# Fitting a minibinder to actin-related protein 2/3 complex subunit 5

A tyrosine sits among the helices of this site on actin-related protein 2/3 complex subunit 5, offering a ring to pack against and a hydroxyl for hydrogen bonding. A 68-residue minibinder meets the surface around it with its first and third helices. All the structures and binding outcomes here are computed predictions, not measurements.

Target sequence: MGLQGLSQPKPLYGSTHGRNMMAALQAALKNPPINTKNQAVKDRAESIVLKVLISFKANDIEKAVQSLDKNGVDLLMKYIYKGFESPSDNSSAVLLQWHEKALAAGGVGSIVRVLTARKTV

Starting binder: SRLMRDIRLMALLEEAIAKIMRSGGSREEARRILREYSDVLSEASRSENSEMRGFGRFIVEILRRIIN

Co-folded model of the target and the binder:
Amino acid sequence: MGLQGLSQPKPLYGSTHGRNMMAALQAALKNPPINTKNQAVKDRAESIVLKVLISFKANDIEKAVQSLDKNGVDLLMKYIYKGFESPSDNSSAVLLQWHEKALAAGGVGSIVRVLTARKTV
Amino acid sequence: SRLMRDIRLMALLEEAIAKIMRSGGSREEARRILREYSDVLSEASRSENSEMRGFGRFIVEILRRIIN
């Protein structure tokens, strides 16, 4: 009867950028490549996560971290430390801000879990 | 043990980062932090743990950028 266009869901009230970036972060953290030895897959996953992290506005980082469950915070910490291994000029300041908030949420236990992880991102 | 040493070392590196963030980019404070943590940073560069080596190198790089 009529044509129906394909459209994306409309954002809810509040920051559209923040909600889109949070959804992207959750998606990027959903299936970490911890069970593969394929370095290309791991590198792509890292690239996607880091791109999402650097796209956040500073004011949104704390809320994003606080919305993650414990496993999400631990996975985020693994990616942050992996990002420290190969920093760039445009990622260093953002990674420091993420590190501050993620450490506050995960505590010393997150550091221990990163150091003792058998499977890495 | 090596794990216990690595945990202590990482905590000291985390302390250094916190001081850098509080410094607001002050060159004088960055020089002070580099001096204060030089042994910790040197030890991190020799760690068998790649996250530790990377984190230590990252801290040195940030401090050098502020100082120069």

Each round mutates the binder that is the running best, beginning with this one.

## Round 1: I17->H/F58->Y

Binder I17, on helix 1, rests against target L96, while F58, on helix 3, sits among target F84, P87, S92 and L96. The variant is inferior by the score and has no reliable pose. Both mutations bring polar groups to a largely greasy patch, which may explain the loss.

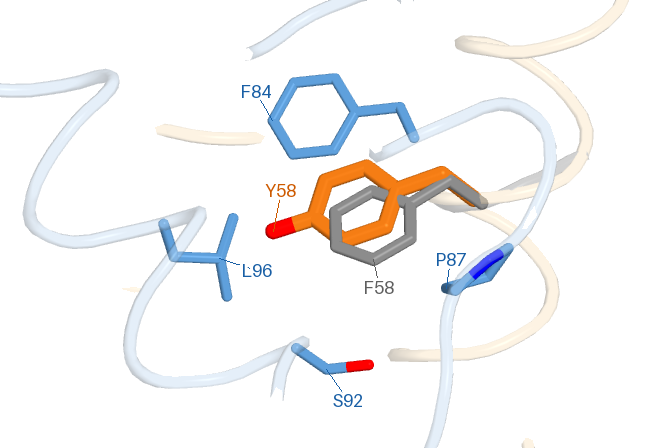
F58->Y laid onto the earlier pose, with the old side chain gray, the new one orange, and target F84, P87, S92 and L96 blue. The close-ups each come from a single predicted structure, whose polar contacts are dashed; only those that persist from model to model count as bonds in the text.

## Round 2: A11->L

A11, on helix 1, makes no lasting contact with the target. By the score, leucine is far superior, and it joins the running best. It brushes target V108 and I111, while the salt bridge from binder R65 to target D89 drops out. Leucine may extend the hydrophobic interface, though such light contact hardly explains so large a gain.

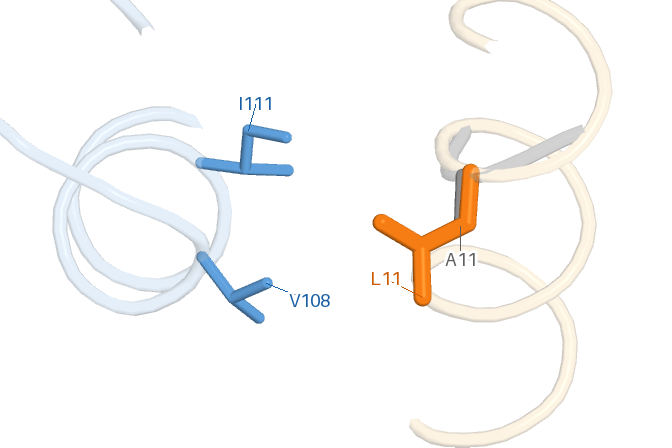
A11->L with target V108 and I111.

## Round 3: M10->V/E14->Y

On helix 1, M10 lies against target Y81, I111 and L115, and E14 hydrogen-bonds to target Y81 and H99 while touching L103 and I111. This pair is far inferior by the score.

Valine keeps only target L115, and tyrosine trades the hydrogen bonds for contact with target V108. The pose shifts, and binder L3, I7 and I17 lose their packing. Helix 1 seems unseated, by either mutation or both.

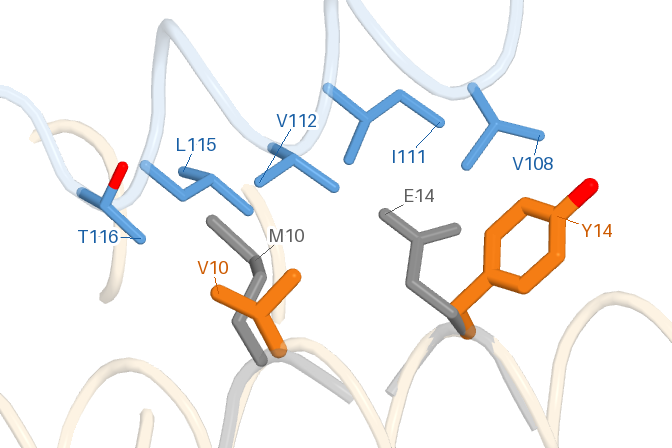
M10->V/E14->Y, with the old binder laid onto the new pose, beside target V108, I111, V112, L115 and T116.

## Round 4: L11->R/F58->Y

Binder L11 grazes target V108 and I111, and F58 occupies the patch around target F84 and L96. The result is far inferior by the score, with no dependable pose. Charge or a hydroxyl could be costly on these nonpolar surfaces, but neither mutation is tested alone.

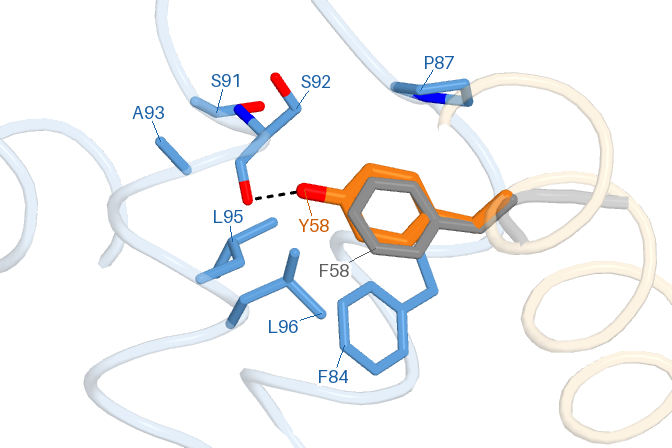
F58->Y among target residues including F84, P87, S92 and L96.

## Round 5: F55->N

F55, on helix 3, meets the rings of target Y81 and F84. Asparagine proves far inferior by the score, and the binder cannot be placed with confidence. A small polar amide probably cannot replace a broad ring in this aromatic cluster.

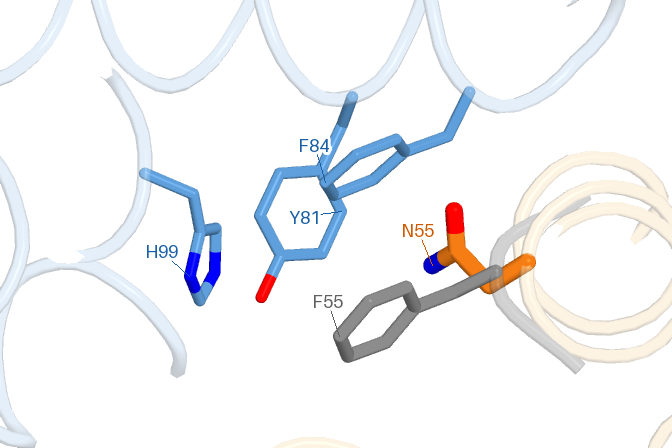
F55->N with target Y81, F84 and H99.

## Round 6: E14->L/E51->Y

Binder E14 hydrogen-bonds to target Y81 and H99, while E51, on helix 3, leans on target Y81 and V114. By the score, the combination is far inferior.

Leucine only skims target Y81, H99 and I111. Tyrosine spreads across target K78, Y81, K82, V114 and T120 and hydrogen-bonds to the V121 backbone. Losing the E14 hydrogen bonds may outweigh that added contact, although the effects cannot be separated.

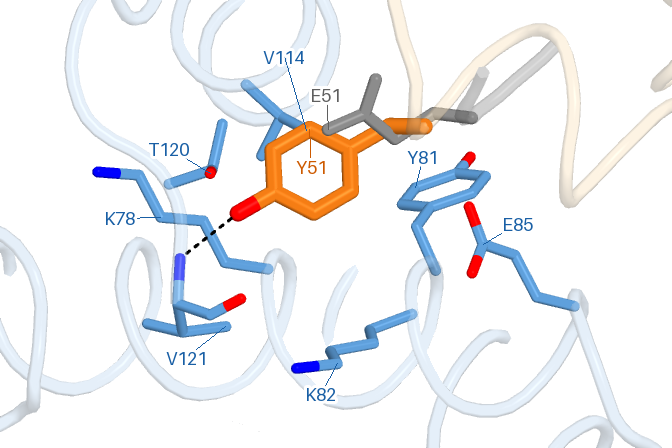
E51->Y with target K78, Y81, K82, V114, T120 and V121.

## Round 7: M10->L

Binder M10 nestles among target Y81, I111 and L115. Leucine is far inferior by the score and leaves the pose uncertain. Since it is similarly sized and also hydrophobic, shape is the likely issue: methionine's flexible, unbranched chain may fit where a branched one cannot.

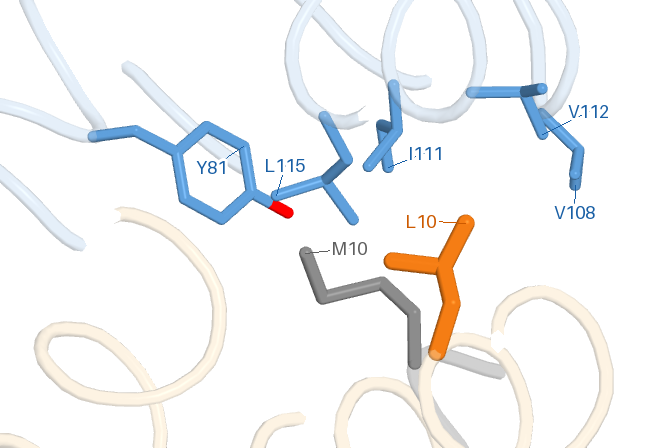
M10->L with target Y81, I111 and L115.

## Round 8: R22->K

R22, on helix 1, has no stable partner on the target. The variant is about level by the score, so the running best keeps arginine. Lysine finds no partner either and preserves the charge, which probably explains the tie.

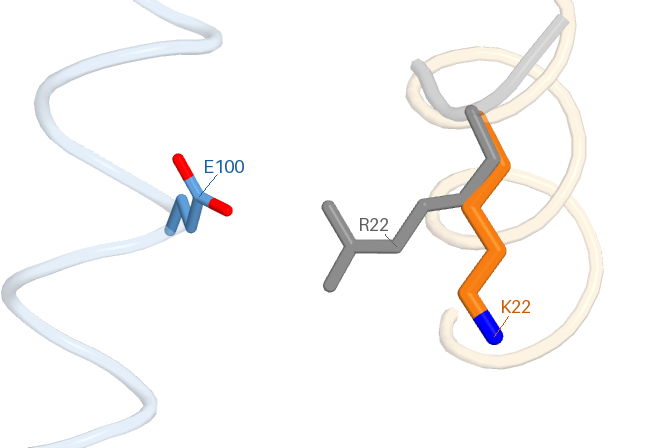
R22->K with target E100.

## Round 9: M10->Q/M21->Y

Binder M10 contacts target Y81, I111 and L115, and M21, farther along helix 1, touches target L96 and E100. The double mutant comes out far inferior by the score, without a trustworthy pose. Glutamine is unbranched but may be too polar for position 10, and the bulky tyrosine could also contribute.

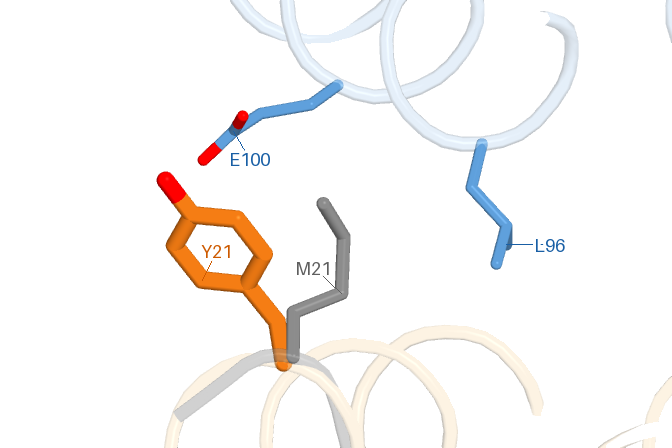
M21->Y laid onto the earlier pose, with target L96 and E100.

## Round 10: F58->M

The ring of binder F58 lies against target F84, P87, S92 and L96. With methionine, the design is far inferior by the score and its placement is unclear. Hydrophobicity alone seems insufficient here, and the patch probably favors a flat, nonpolar ring.

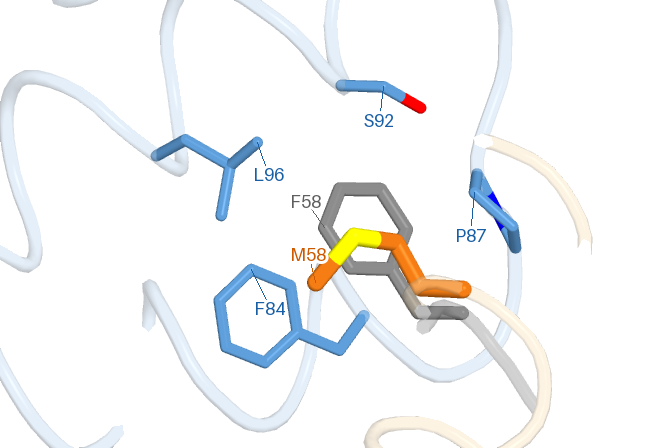
F58->M with target F84, P87, S92 and L96.

## Round 11: I7->V/I62->A

I7, on helix 1, presses on target V112, while I62, on helix 3, has no consistent target contact in the running best. Shortening both is inferior by the score.

Valine makes only glancing contact with target V108, V112 and L115. The salt bridge from binder R65 to target D89 returns, but looser packing at position 7 may cost more. An effect of the alanine cannot be excluded.

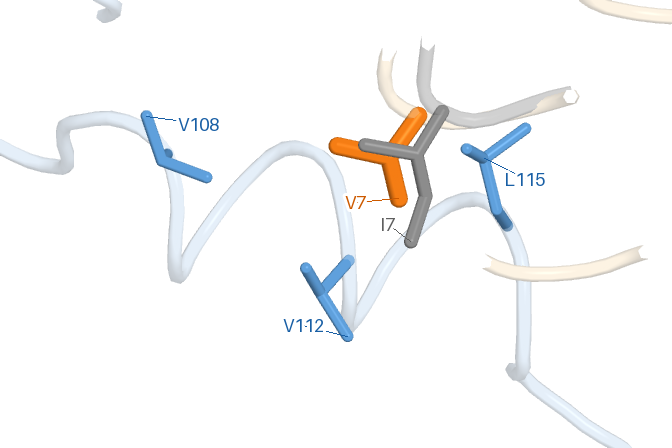
I7->V with target V108, V112 and L115.

## Round 12: F55->E

Binder F55 sits against target Y81 and F84. Glutamate is far inferior by the score, and no convincing pose emerges. Like asparagine, it removes the ring, and it probably adds the cost of burying a charge.

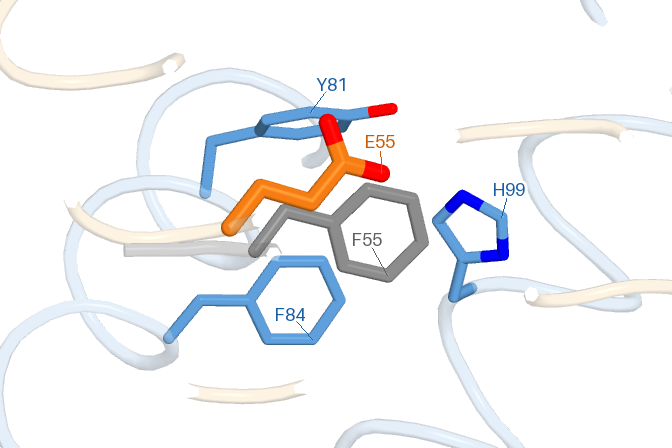
F55->E with target Y81, F84 and H99.

## Round 13: E14->R

Binder E14 links target Y81 and H99 through hydrogen bonds. Reversing its charge gives a design that is far inferior by the score and cannot be reliably positioned. Arginine is longer and donates hydrogen bonds where glutamate accepts them, so it likely cannot serve the same partners.

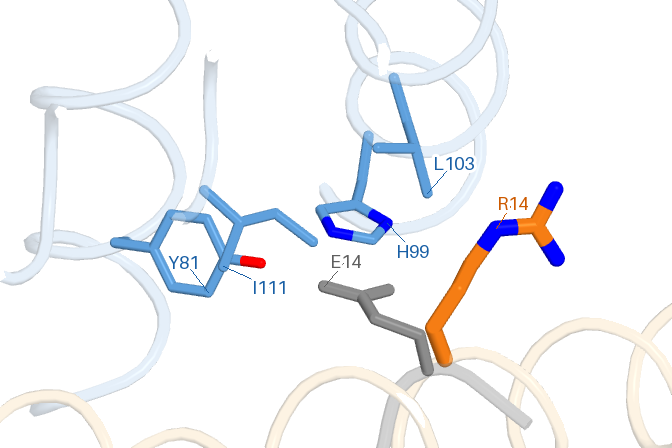
E14->R with target Y81, H99, L103 and I111.

## Round 14: E61->R

E61, on helix 3, holds no persistent contact with the target. Arginine is superior by the score and is carried forward alongside L11. It lightly touches target F84 and P87. Target D89 lies in the same loop as P87, so exchanging a negative charge for a positive one plausibly helps.

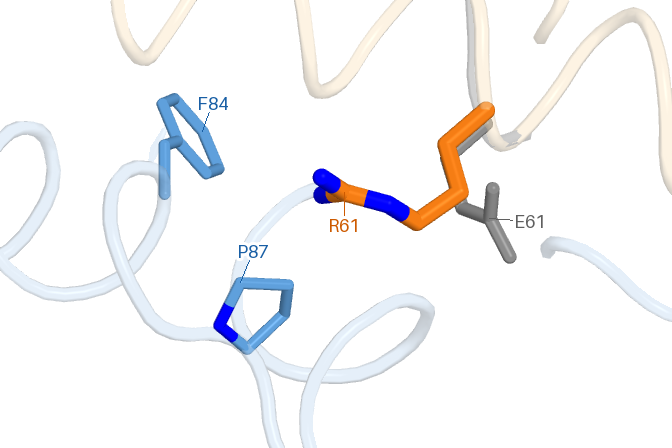
E61->R with target F84 and P87.

## Round 15: D6->I

D6, on helix 1, rests on target L115. By the score, isoleucine is far inferior. It still touches L115, but binder E14 loses target L103 and binder E51 loses target V114. These small changes do not clearly explain the drop.

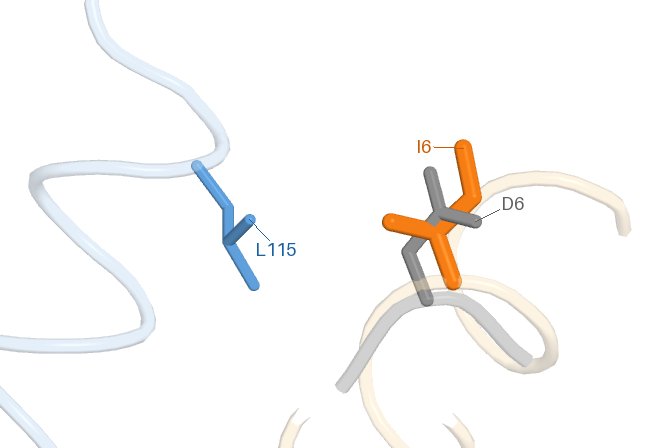
D6->I with target L115.

## Round 16: E51->I/M52->V

Binder E51 contacts target Y81 and V114, close to the like charge of target E85, while binder M52 grazes target L115. The pair is superior by the score, and both mutations enter the running best.

Isoleucine covers target Y81, V114 and L115, and valine still only grazes L115. Relief of charge repulsion and added nonpolar packing are plausible reasons, though neither mutation can be credited alone.

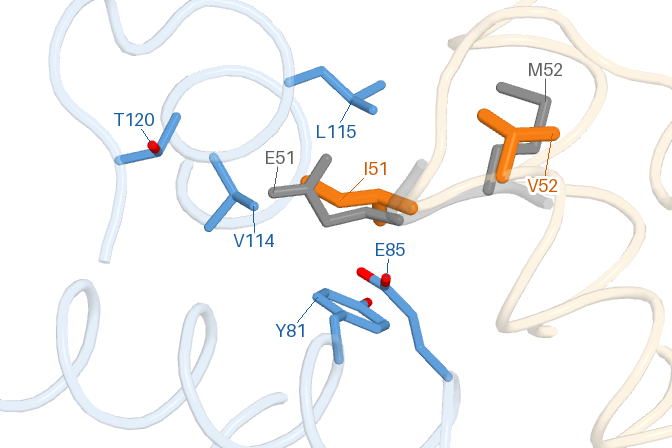
E51->I/M52->V with target Y81, E85, V114, L115 and T120.

## Round 17: I51->V/F58->V

Binder I51 touches target Y81, V114 and L115, and F58 spans target F84, P87, S92 and L96. The variant is inferior by the score.

Binder V51 keeps the same partners, but V58 reaches only target F84 and P87, and binder E14 loses its hydrogen bonds. An underfilled patch at position 58 is a likely cause, though this round does not isolate it.

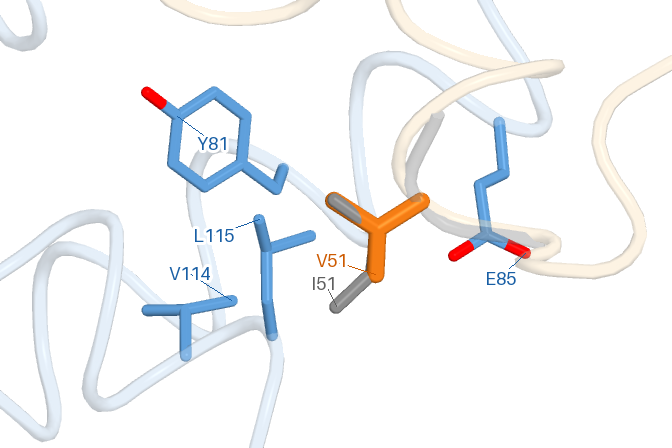
I51->V with target Y81, E85, V114 and L115.

## The overall best

The best design comes from round 16 and carries A11->L/E51->I/M52->V/E61->R. It is far superior to the start by the score, and its predicted interface is confident. In it, binder R61 hydrogen-bonds to the backbone of target P87 and joins binder R65 in forming salt bridges with target D89.

Final binder: SRLMRDIRLMLLLEEAIAKIMRSGGSREEARRILREYSDVLSEASRSENSIVRGFGRFIVRILRRIIN

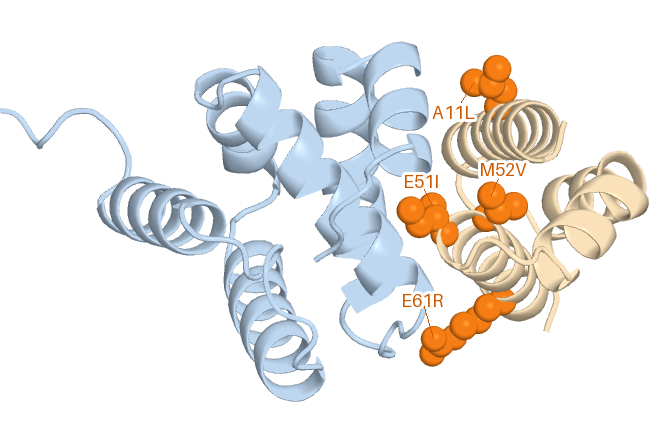
The final complex, with the target pale blue, the binder pale orange and the side chains that differ from the start as orange spheres.

## What this target wants

The predictions favor a closely fitted core around target Y81 and F84. On the binder, that means a flexible methionine at 10, a glutamate at 14 to hydrogen-bond with target Y81 and H99, and phenylalanines at 55 and 58.

Around that core, they favor leucine at 11 beside target V108, arginine at 61 near target D89, and isoleucine at 51 paired with valine at 52 by target L115. Binder L3, I7, I17 and M21 complete the nonpolar face.

They argue against polar replacements for binder F55, a positive charge at 14 and, more tentatively, a negative charge near target E85. Nor is any greasy side chain good enough: leucine at 10, methionine at 58 and isoleucine at 6 each sharply worsen predicted binding.